The binder covers a broad surface of a putative calmodulin from Entamoeba, formed by helices and loops from both halves of the protein. Phenylalanine, leucine, valine and methionine give this surface hydrophobic patches, with acidic and basic side chains among them. The binder, a 92-residue minibinder, lays its first helix along the site and adds contacts from its second.

Target sequence: MSMEIEAPNANTQKIRDCFNFYDRDYDGKIDVKQLGTLIRSLGCAPTEDEVNSYIKEFAIEGETFQIEQFELIMEREQSKPDTREIKLRKAFEVFDQDKDGKIKASDLAHNLTTVGDKMTKEEVEKVFSILGITMESDIDLATFLKLVAL

Starting binder sequence: SDDDDDDGGDGRAVRLVLGLLRIKVEILRNFERFARDIERIIREGDLDDPEVLRRIEERALHLIRFVESMEEPPGPDYDYVRRAYEEVRRRQ

All structures and binding outcomes here are computational estimates, and none has been measured. Each mutant makes one or more changes to the incumbent, the best binder so far, and is compared with it.

As a variant of the starting design, the A13R and G19Q mutant is predicted to be an equally effective binder. In the first helix, R13 keeps the alanine's contacts with target A91 and V94 and also reaches target K90, where repulsion between like charges may offset the added packing. Q19, like the glycine, only grazes the target. Neither change is kept.

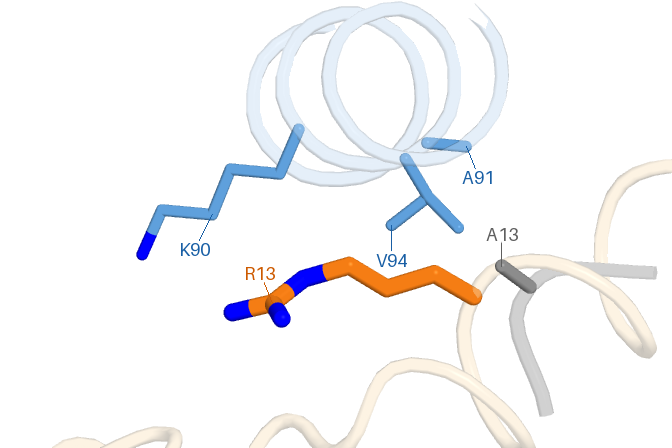
A13R beside target K90, A91 and V94, with the old side chain in gray, the new one in orange and target residues in blue. In every panel, a dashed line is a polar contact in that particular model; the text counts only contacts that most of the models share.

The R22K and E26R mutant seems, by prediction, to bind about as strongly as the incumbent. K22 preserves the arginine's salt bridge and backbone hydrogen bond with target D117, though not the bond to the target K118 backbone. Binder position 26 trades a salt bridge with target R24 for packing against target Y22 and a hydrogen bond to Q34. These exchanges appear to balance, and the incumbent stays.

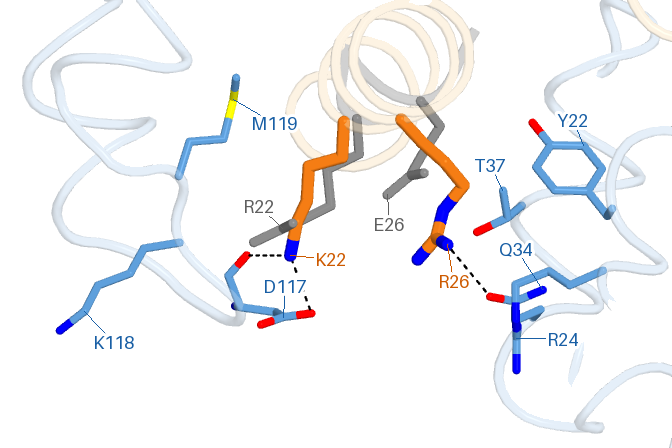
R22K and E26R with target Y22, R24, Q34, D117 and K118.

In comparison to the incumbent, the binder carrying L18R and K24F shows essentially no change in predicted affinity. R18 lies against the same target residues as the leucine, L112 and the D117 to M119 loop, and adds hydrogen bonds to the target backbone at V115 and D117. F24 gives up the lysine's bonds to the target backbone at L147 and A149, resting on V127, I130 and L150. A gain at one position could hide a loss at the other, and neither change is carried forward.

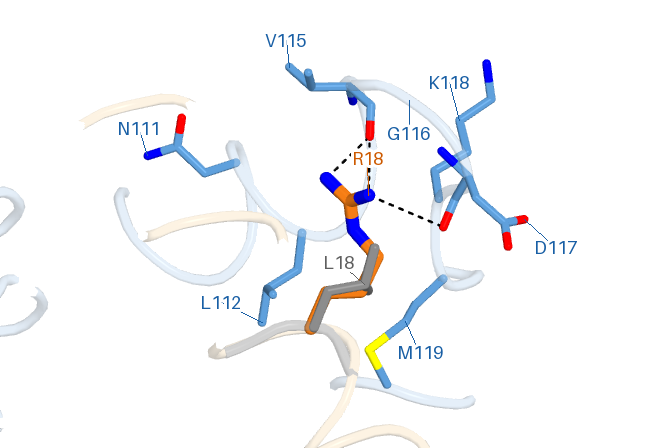
L18R with target L112, V115, D117, K118 and M119.

R22I seems to diminish predicted affinity sharply. The mutant cannot be placed reliably on the target, so the explanation rests on what the arginine does, pairing with target D117 and donating hydrogen bonds to that loop's backbone. Isoleucine can do neither. Since lysine is tolerated in the earlier pair, this position probably needs a long, positively charged side chain.

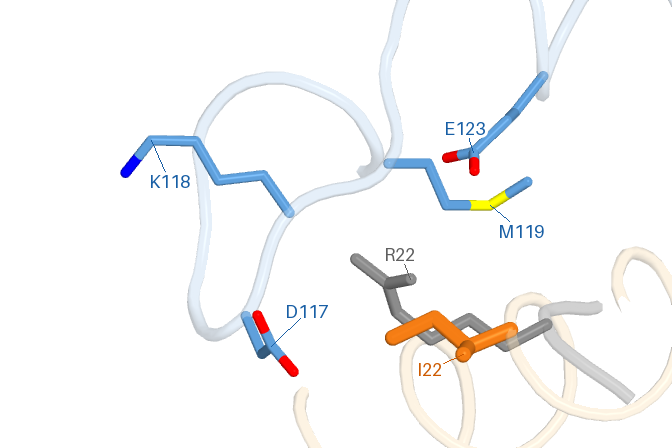
R22I laid onto the incumbent's pose, near target D117, K118, M119 and E123.

For V17R with V25A, the affinity prediction is a steep decline from the incumbent, and no dependable bound structure emerges. In the incumbent, V17 sits against target F95 and F144, while V25 touches target E123. Burying a charge among aromatic rings is usually costly, which makes V17R the likelier cause, although trimming V25 may contribute.

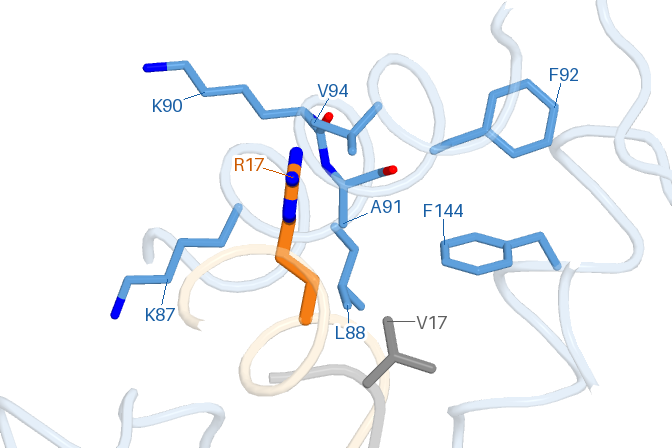
V17R superimposed on the incumbent's pose, among target L88, A91, F92, V94 and F144.

Next come R12A and N30F, and predicted affinity worsens. Binder position 12 has no consistent partner before or after. F30 still leans on target F21 but cannot make the asparagine's hydrogen bond to target R24. That loss is a plausible reason, though the two changes are not tested separately, and both are dropped.

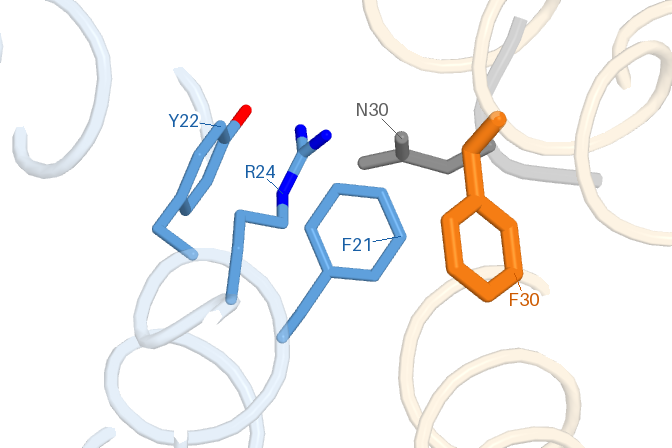
N30F beside target F21, Y22 and R24.

The E72P mutant is expected to bind as effectively as the incumbent. E72, in a binder loop, only brushes target L150, and the proline has no lasting contact. Elsewhere, binder R65 gains a salt bridge with target D17 while binder E32 loses one with target K126. The incumbent stands.

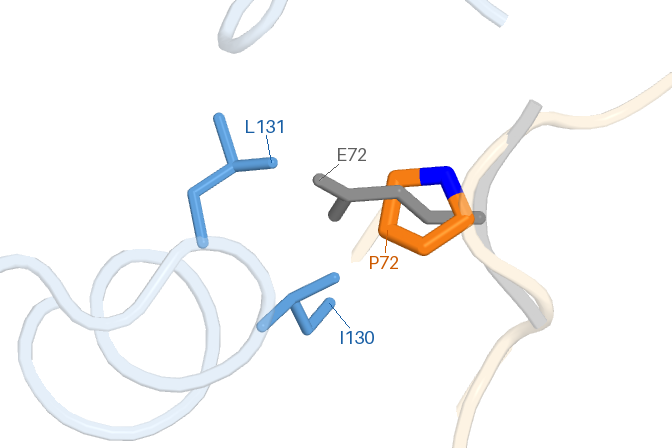
E72P near target I130 and L131, with the old binder laid onto the new pose.

It seems from the model that the L28I mutant binds about as strongly as the incumbent. Back on the first helix, the isoleucine keeps the leucine's contact with target K126 and adds I130, while binder E26 loses its salt bridge with target R24. Exchanging one hydrophobic shape for another brings no evident benefit, so the leucine stays.

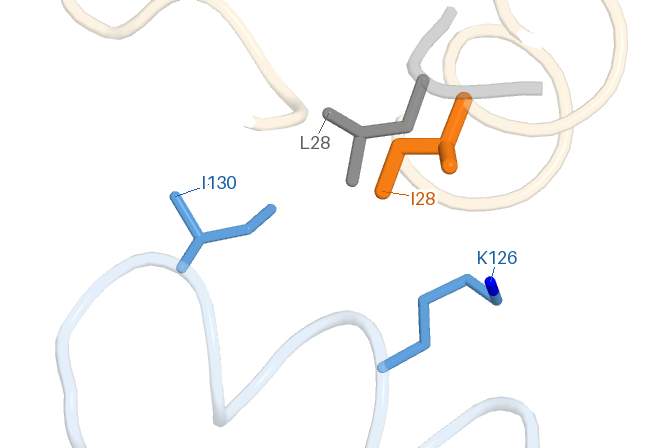
L28I beside target K126 and I130.

Compared with the incumbent, the binder carrying E71L shows no real change in computed affinity. The leucine, in a binder loop, settles against target L150, which the glutamate hardly reaches. That residue ends the target chain and may be too mobile to reward extra packing. The change is set aside.

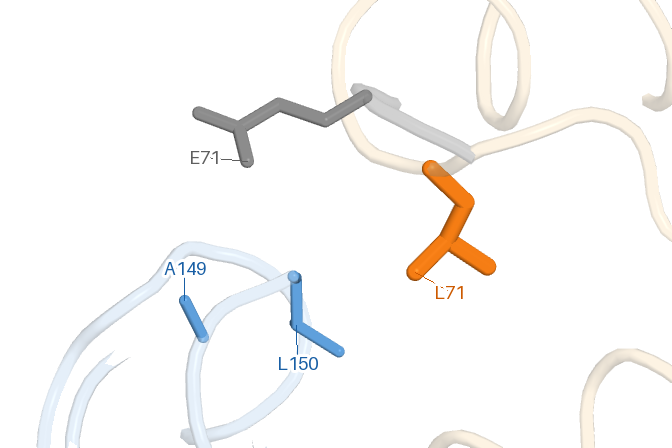
E71L near target A149 and L150, with the old binder superimposed on the new pose.

L28K seems to enhance predicted affinity, and this mutant becomes the incumbent. The contacts do not explain why. The lysine makes only a glancing contact with target K126, where the leucine is packed against it, and binder E32 loses its salt bridge to the same residue. On the second helix, binder F66 gains target D17 and loses S41.

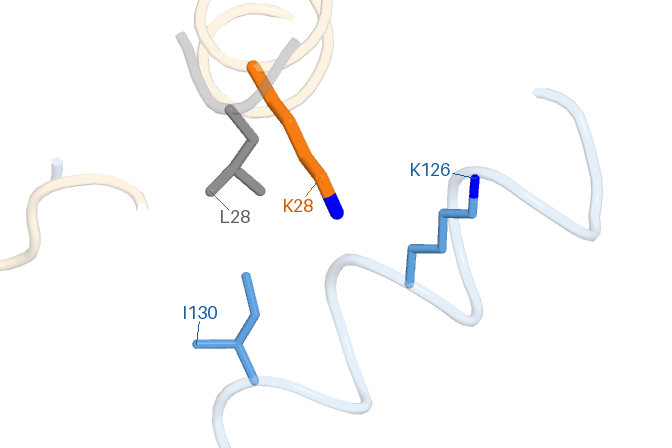
L28K beside target K126 and I130.

For V17K with R59Y, the prediction is a large decline from the new incumbent, with no trustworthy bound arrangement. The lysine puts a charge where binder V17 meets target F95 and F144, and the tyrosine replaces a second-helix arginine that rests on target Y26. The resemblance to the V17R mutant suggests that charge is unwelcome at position 17, though again a second change clouds the comparison.

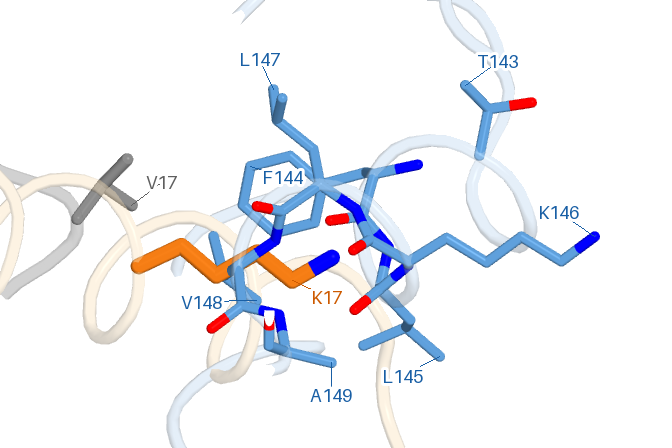
V17K laid onto the incumbent's pose, near target F144, L147 and V148.

With V17L and R59A, modelled affinity worsens greatly. L17 keeps target F95 and F144 and extends to L108 and L112, and A59 still touches target Y26. However, binder L18, R33 and F34 lose their packing with target D117, R24 and F21, respectively. The larger leucine may shift the helix, or the loss of R59 may matter, since both mutants that replace it fare badly. Extra contacts at one position need not make a better interface.

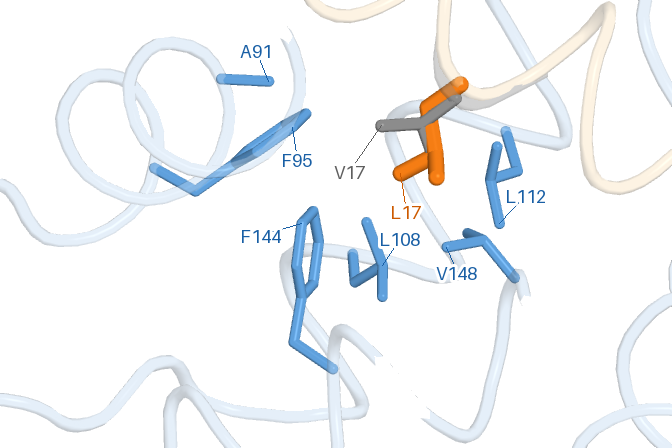
V17L among target F95, L108, L112 and F144.

As a variant of the incumbent, the L16D and M70V mutant is predicted to bind equally well. Binder position 16 leaves target A45 and K87 for T47 and a hydrogen bond to the backbone of E48, whose negative charge is now close to the aspartate's. Neighbouring first-helix residues gain some packing and lose some, while binder loop position 70 stays at the fringe. Neither change is kept.

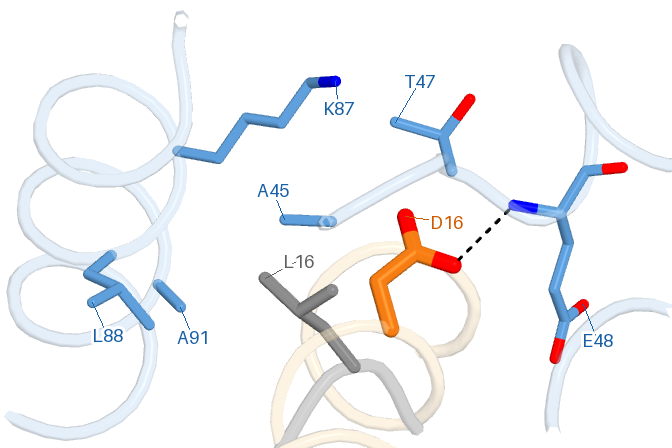
L16D with target A45, T47, E48 and K87.

The I23V and F34Y mutant appears in the prediction to bind more strongly than the incumbent, and replaces it. V23 meets the same target residues as the isoleucine: T37, R40, S41 and L150. Y34 keeps the phenylalanine's contact with target F21, exchanges target R24 for Y26, and hydrogen bonds to the target backbone at N20 and F21. A ring that can both pack and hydrogen bond may suit this patch, but either change could supply the gain.

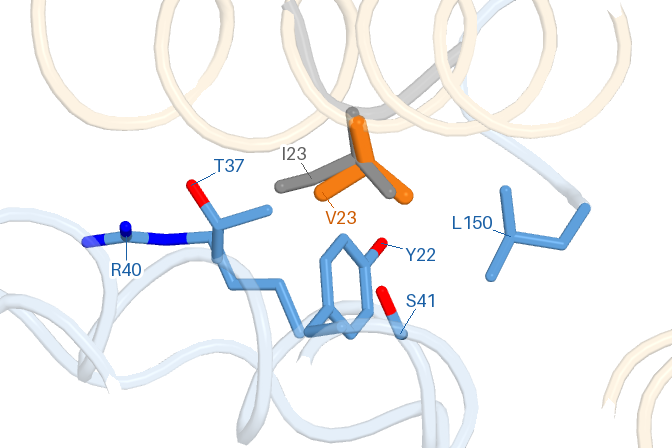
I23V among target T37, R40, S41 and L150.

Relative to that incumbent, the binder carrying K28E and F31I shows a gain in predicted affinity, and both changes are kept. E28 forms a salt bridge with target K126, where the lysine has no stable contact. I31 rests on target F21 as the phenylalanine does, and neighbouring binder N30 gains a hydrogen bond to the F21 backbone. Charge pairing is an appealing explanation, but it cannot account for the earlier gain with lysine. Binder position 28 may simply prefer a flexible polar side chain to a hydrophobic one, and F31I may also help.

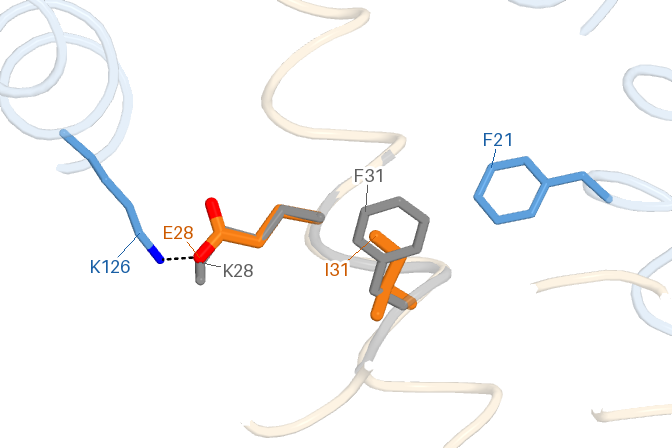
F31I and K28E with target F21 and K126.

The mutant that adds K28E and F31I is the best design overall, predicted to bind far more strongly than the start, from which it differs by I23V, L28E, F31I and F34Y.

Final binder sequence: SDDDDDDGGDGRAVRLVLGLLRVKVEIERNIERYARDIERIIREGDLDDPEVLRRIEERALHLIRFVESMEEPPGPDYDYVRRAYEEVRRRQ

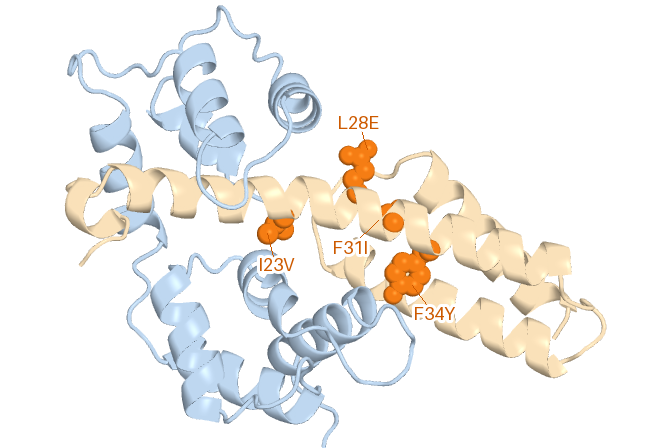
The final complex, with the target in pale blue, the binder in pale orange and side chains that differ from the start as orange spheres.

Against this target, the predictions favor a first helix with a hydrophobic face, on which binder V14, V17, L18, L20 and L21 cover target F95, L112, M119, F144 and V148. They favor keeping valine at binder position 17 and a long positive side chain at 22, facing target D117. Further along the binder, the preferred combination is valine at 23, a charged residue at 28, isoleucine at 31 and tyrosine at 34, with N30 and Y34 both packing against target F21 and bonding to its backbone. Binder L63 and F66 cover that same ring from the second helix.

The predictions argue against isoleucine at binder position 22. On the less direct evidence of paired changes, they also disfavor charge or extra bulk at 17, phenylalanine at 30 and the replacement of R59. The changes tried in the binder loop at 70 to 72 make little predicted difference.